A nanobody against a Clostridium transcriptional antiterminator

This site on a Clostridium transcriptional antiterminator asks a binder to cover greasy side chains without stranding the polar groups beside them. Its helices present methionine, isoleucine and phenylalanine among histidines and charged residues, while an adjoining loop exposes glutamates and backbone. Burying hydrocarbon is generally favorable, but a polar group that loses its water needs another partner.

All structures here are predictions, and each outcome comes from a computed assessment of the interface, not a measurement.

Target sequence: MDLTLRLKLLKDGAQIDEDTYNNLLKIIESFKKDFQIELSEENGGMFITHLAVALERIKKKELVEPIEELIFEEVRNDKNFKKANDILGSLENDINISVPEVERPFILMHIVTLLSK

Starting nanobody: QVKLEESGGGLVQAGRSLRLSCAASEHTSDIIFMGWFRQAPGKERESVAVIAILLGRTSYADSVKGRFTISRDNAKKTLYLQMNSLKPEDTAVYYCAARGVGAGQYDSWGQGTQVTVSS

Predicted starting complex, target first:
């Protein structure tokens, strides 16, 4: 299954709306164009799935339990943390959505993992 | 939702050890955190030990560091908590929990197993 099919299934199954679907497509394209990373089902399926659910939660202003602080310490100490944080900031600008502070550690965890190859 | 079943609880003297097991059903590939939580009578449930699967990192409550070890057997889909040097204050119901990709909270919970540490 490729990422485009994954997104279509999430939308057709009413797990994300059209706006979130389009934002996820922008994010995939931004990784390719701006960061020279081609997201695939293998390297990006879990990341894109997390974003799909998180973006809907952010829209609905729903609660999320914070990540464990010692786990987030490991994310902050990752050699790719600064790059991951820059990438997230760029994505926020591309889709005009500000990610709440409680949500950022989870997304950053996925991005540092993606950058580790 | 993944189905979780705990085992290994019981009555034990202080200073002794117990090993808790948590068997997970199918669909564990979409889990990003697994952990052990505990709740003593009259207290709120608290995190004991967590494993972040993507990072391969563990986190422990200060009260159990150096005494408890969380581990995971991916092939057997089993989470473990090795509890050494048990103290009466470790007495609680222990729960296994999992947090799926994208989940806003731990969304799969076992039924719990009682651990009682006598002095």

Numbering is sequential along each chain and follows no antibody scheme. Each trial makes one replacement in the reference, meaning the best design so far, which is initially the starting nanobody.

Trial 1 makes R57K in CDR2, and the design ranks better. The binder's arginine lies against target Glu74 and forms a salt bridge with it, and lysine does the same. The contacts therefore do not explain the gain. Lys57 is carried forward in the new reference.

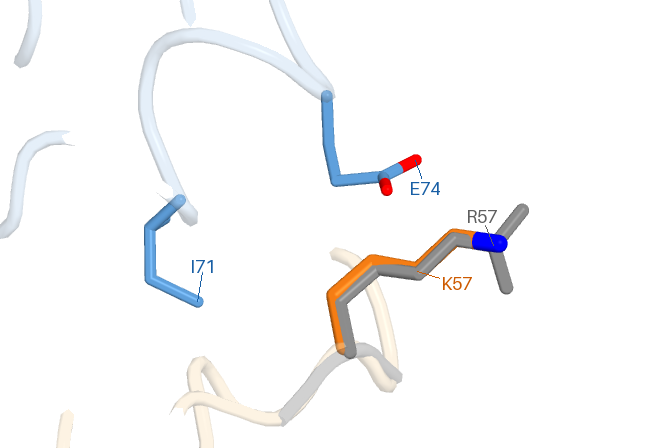
R57K is shown with target Ile71 and Glu74, with the old side chain in gray, the new one in orange and target residues in blue. The close-ups each come from a single predicted structure, whose polar contacts are dashed; the text follows the consensus of the predictions, so the two can differ.

Trial 2, A103L in CDR3, ranks far worse. Both alanine and leucine only graze target Arg57 and Val64, so the added hydrocarbon finds no new partner. The loop may accommodate the bulk poorly, though the contacts give no clear cause for so large a drop.

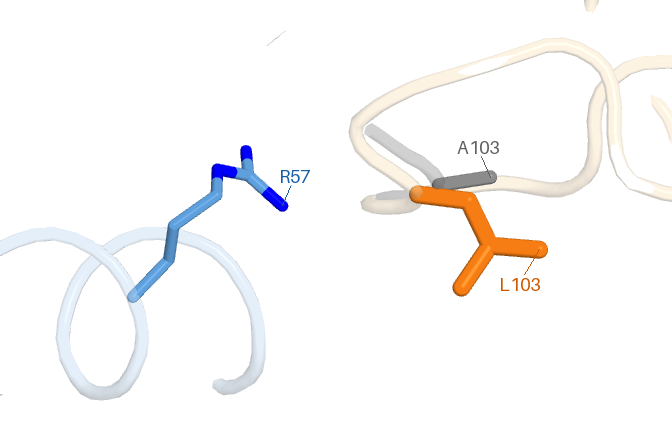
A103L is shown beside target Arg57.

With L54Q in CDR2, trial 3 ranks worse. Leucine rests against target Met46 and His110, whereas glutamine keeps Met46 and exchanges His110 for Thr113. A polar amide is probably a poorer match than leucine for the surface of a methionine and a histidine ring.

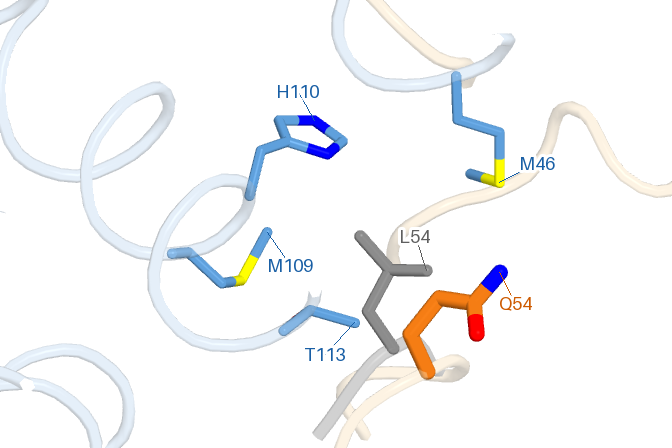
L54Q appears among target Met46, Met109, His110 and Thr113.

Trial 4 introduces G102L in CDR3 and ranks far worse. The glycine backbone hydrogen bonds to target His50 and Arg57. Leucine loses those bonds and only brushes target Thr49, Val53 and Arg57, and a new backbone hydrogen bond between binder Tyr106 and target Glu65 does not compensate. Having no side chain, glycine may let the loop approach closely enough to bond.

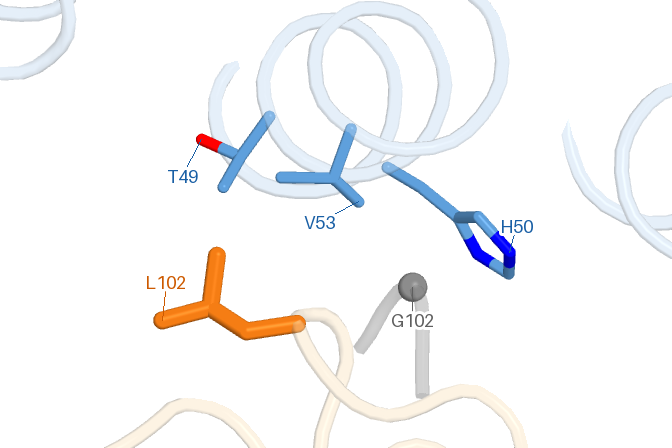
G102L is shown with target Thr49, His50 and Val53.

In trial 5, the CDR3 replacement Y106R ranks far worse. Tyrosine hydrogen bonds to target Glu68, while arginine lies against Glu65 instead. The wider interface shifts as well: binder Ile32, Phe37 and Ser47 gain contacts, but binder Phe33, Val50 and Ala52 lose theirs with target Met109, Glu68 and Ile71, respectively. A positive charge looks attractive beside an acidic loop, yet tyrosine's specific bond may matter more by holding the binder in register.

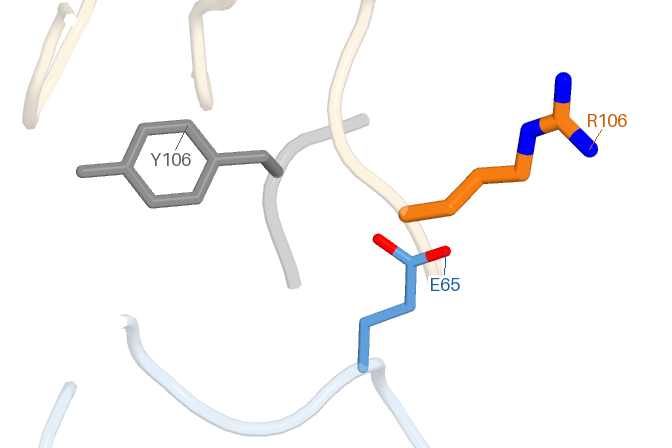
Y106R is shown near target Glu65, with the old binder laid onto the new pose.

Trial 6 tests Q105D in CDR3, which ranks worse. Both side chains sit against target Glu65, but aspartate brings a negative charge close to that carboxylate. Neighboring binder Tyr106 also loses its hydrogen bond to target Glu68. Repulsion plausibly unsettles this stretch of the loop.

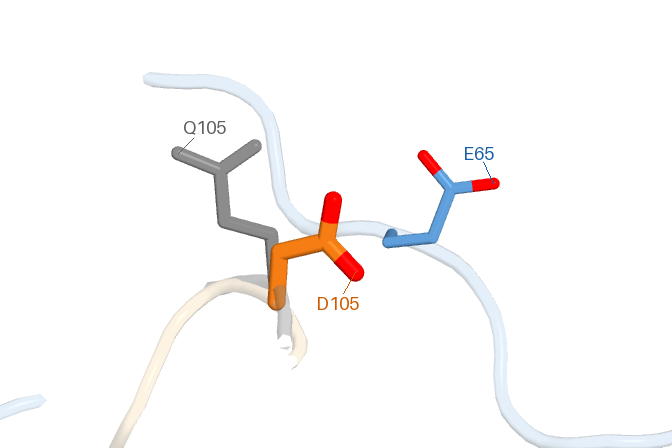
Q105D is shown beside target Glu65.

The replacement in trial 7 is L55F in CDR2, and it ranks worse. Leucine contacts target Met109, and phenylalanine extends this to Glu74, Val75, Asp78 and Val112, while binder Ile32 reaches target Met46. However, binder Leu54 leaves target His110, and binder Lys57 loses its salt bridge to Glu74. The ring touches more of the target, apparently at the expense of more useful interactions.

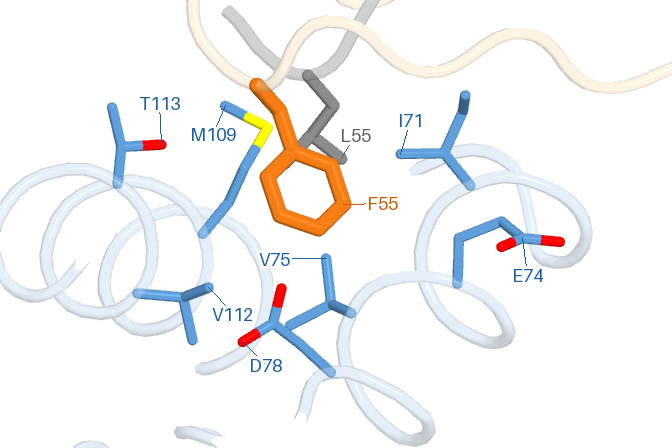
L55F appears with target Ile71, Glu74, Val75, Asp78, Met109, Val112 and Thr113.

Trial 8, V101F in CDR3, ranks far worse. Valine nestles against target Met46, Thr49 and His50. With phenylalanine, the binder cannot be placed reliably, so its new contacts are uncertain. The ring may simply be too large for the space that valine fills.

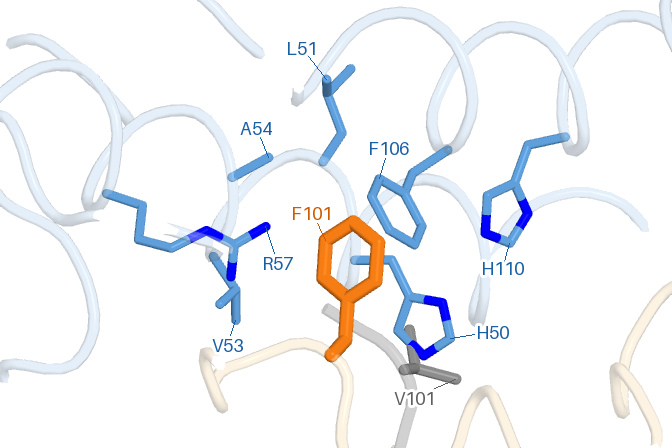
V101F is shown with target residues including His50, Val53, Arg57, Phe106 and His110.

Making F33Y in CDR1 gives trial 9 a design that ranks worse. Phenylalanine meets target Ile67, Phe106 and Met109, whereas tyrosine meets Ile67 and Ile71. Among other rearrangements, binder Leu54 gains target Met109, but binder Lys57 loses its salt bridge and binder Ser59 leaves target Ile71. The only chemical addition is a hydroxyl, which is probably costly to bury in this nonpolar patch and so displaces the ring.

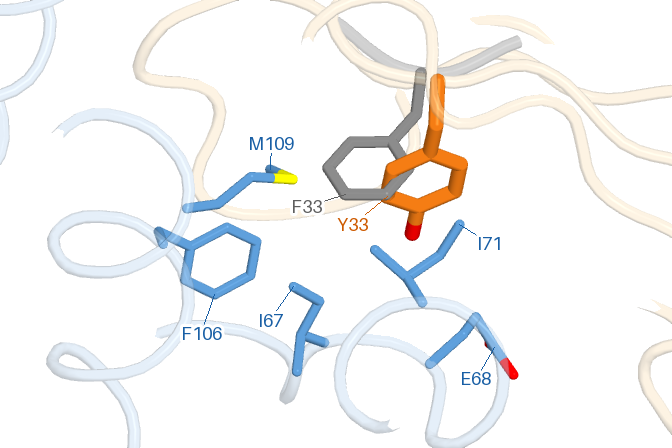
F33Y appears among target Ile67, Glu68, Ile71, Phe106 and Met109.

Trial 10 makes K57N in CDR2 and ranks far worse. Asparagine still touches target Glu74, and it adds contact with target Ile71 and a hydrogen bond to that residue's backbone. Being neutral, it cannot keep the salt bridge. Since arginine and lysine both form that bridge, positive charge on a long side chain seems to be what matters here.

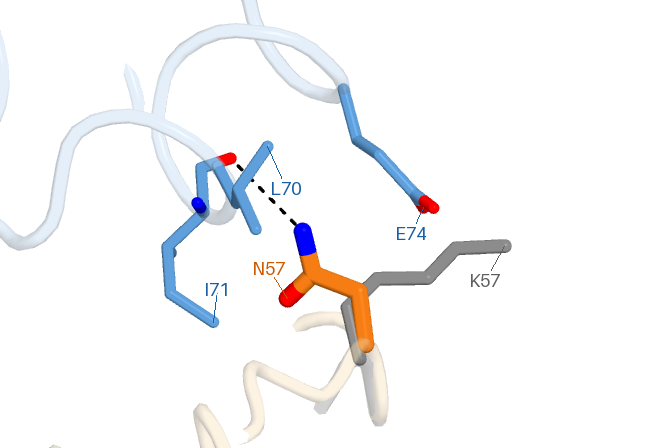
K57N is shown with target Leu70, Ile71 and Glu74.

In trial 11, Y106N in CDR3 ranks far worse. Asparagine lies against target Glu65 and gives up tyrosine's hydrogen bond to Glu68. Binder Phe37 and Ser47 now engage Glu68, and binder Ile32 reaches target Phe106, but binder Phe33 separates from target Ile67, Phe106 and Met109. As with arginine, the disturbance spreads well beyond the replacement, supporting the idea that tyrosine helps set the binder's orientation.

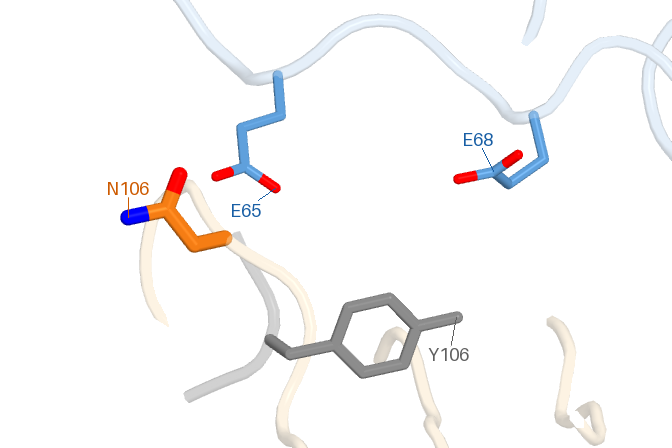
Y106N is shown near target Glu65 and Glu68.

Trial 12, S29A in CDR1, ranks about the same. Serine makes only glancing contact with target Met46, and alanine has no consistent partner. The hydroxyl appears to contribute little at this edge of the interface. The reference still carries R57K alone.

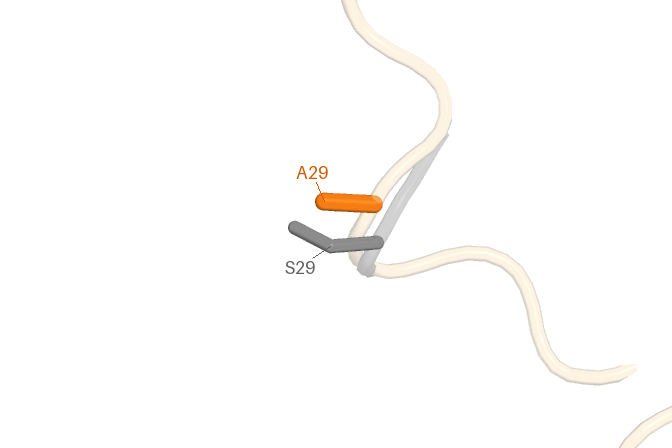
S29A is shown with no target residue close enough to be drawn.

With G104P in CDR3, trial 13 ranks better. Glycine forms a backbone-to-backbone hydrogen bond with target Glu65, and proline preserves it while adding contact with target Val64. Proline's ring supplies nonpolar surface and restricts the backbone, so it may also hold the loop in a suitable shape. Pro104 joins Lys57 in the reference.

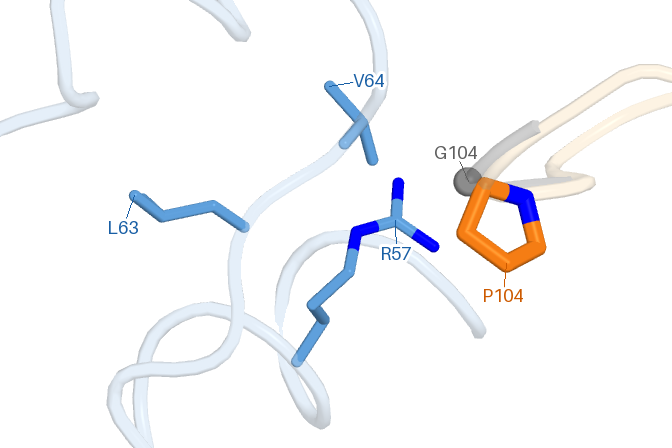
G104P appears with target Arg57, Leu63 and Val64.

Trial 14 tests A52I in CDR2, which ranks better. Alanine touches target Ile71, and the longer isoleucine reaches Glu74 as well. Binder Ile32 and Leu54 gain contact with target Met109, and binder Val50 with target Leu70. Binder Lys57 no longer lies against Glu74 but retains the salt bridge. Isoleucine probably fills spare room and improves the fit of the surrounding hydrophobic residues. The reference now takes in Ile52.

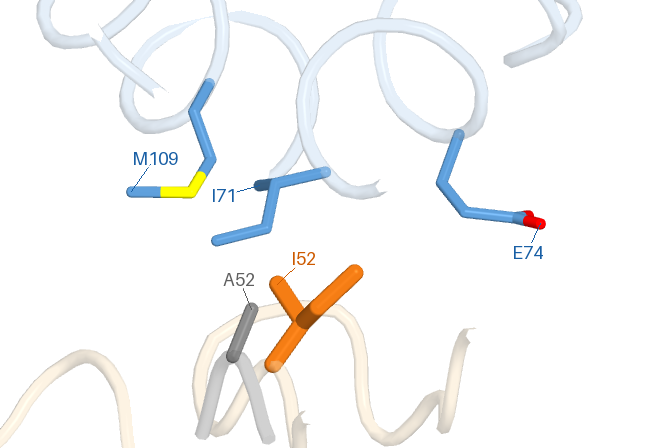
A52I is shown with target Ile71, Glu74 and Met109.

The CDR3 replacement Q105R leaves the ranking essentially unchanged in trial 15. Arginine rests against target Glu65 as glutamine does, with no salt bridge appearing. Read alongside aspartate, this suggests that a like charge can be penalized without an opposite charge being rewarded. The reference keeps Gln105.

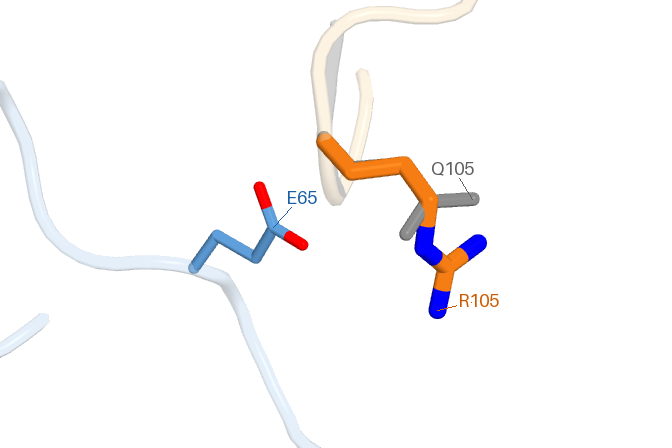
Q105R is shown beside target Glu65.

Trial 16 introduces L54Y in CDR2, and the design ranks worse. Leucine now contacts target Met46, Met109 and His110. Tyrosine trades Met109 for Thr113, where it also makes a backbone hydrogen bond, and binder Asp30 gains contact with target Met46. Both glutamine and tyrosine reach Thr113 while giving up part of leucine's patch, which suggests that a compact aliphatic side chain fits better.

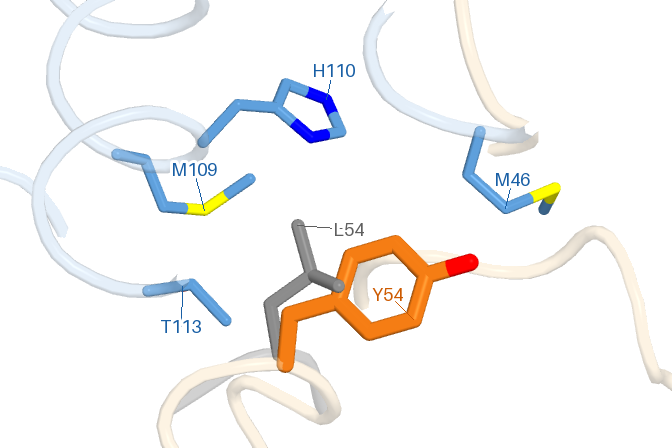
L54Y appears among target Met46, Met109, His110 and Thr113.

In trial 17, G102S in CDR3 ranks far worse. Serine keeps the backbone hydrogen bond to target Arg57 and touches target Val53, while the bond to target His50 passes to the backbone of binder Val101. These modest changes hardly explain so large a drop. Taken with leucine, they suggest that even a small side chain crowds the site or strains a backbone shape that suits glycine.

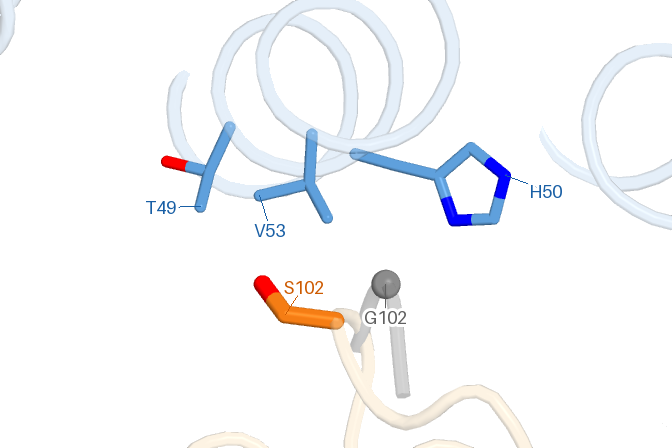
G102S is shown with target Thr49, His50 and Val53.

The best design overall combines R57K, G104P and A52I. It ranks far better than the starting nanobody, and its interface is predicted with confidence.

Final nanobody: QVKLEESGGGLVQAGRSLRLSCAASEHTSDIIFMGWFRQAPGKERESVAVIIILLGKTSYADSVKGRFTISRDNAKKTLYLQMNSLKPEDTAVYYCAARGVGAPQYDSWGQGTQVTVSS

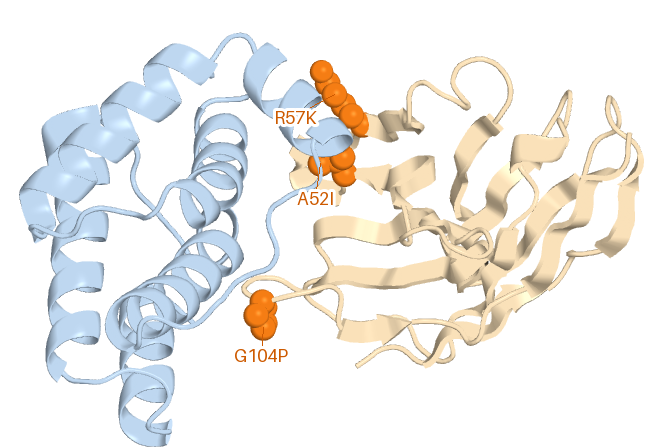
The whole final complex is shown with the target in pale blue, the binder in pale orange and the side chains that differ from the start as orange spheres.

Against this target, the predictions favor a closely fitted hydrophobic center. Binder Phe33 covers target Ile67, Ile71, Phe106 and Met109, with Ile52 against target Ile71, Leu54 and Leu55 against Met109, and Val101 against Met46 and His50. Growth from alanine to isoleucine is favored at binder position 52, but aromatic rings at 54, 55 and 101, an amide at 54 and a hydroxyl on the ring at 33 are not.

Around that center, the predictions favor specific polar partners: lysine at binder position 57 for target Glu74, and tyrosine at 106 for target Glu68. Binder Arg99 also hydrogen bonds to the backbone of target Glu65, though no trial tests it. In CDR3, they favor glycine at 102 for backbone bonds to target His50 and Arg57, a small residue at 103, proline at 104 against target Val64, and no negative charge at 105 beside target Glu65. Extra contacts that cost the salt bridge or these hydrogen bonds are predicted to be a poor trade.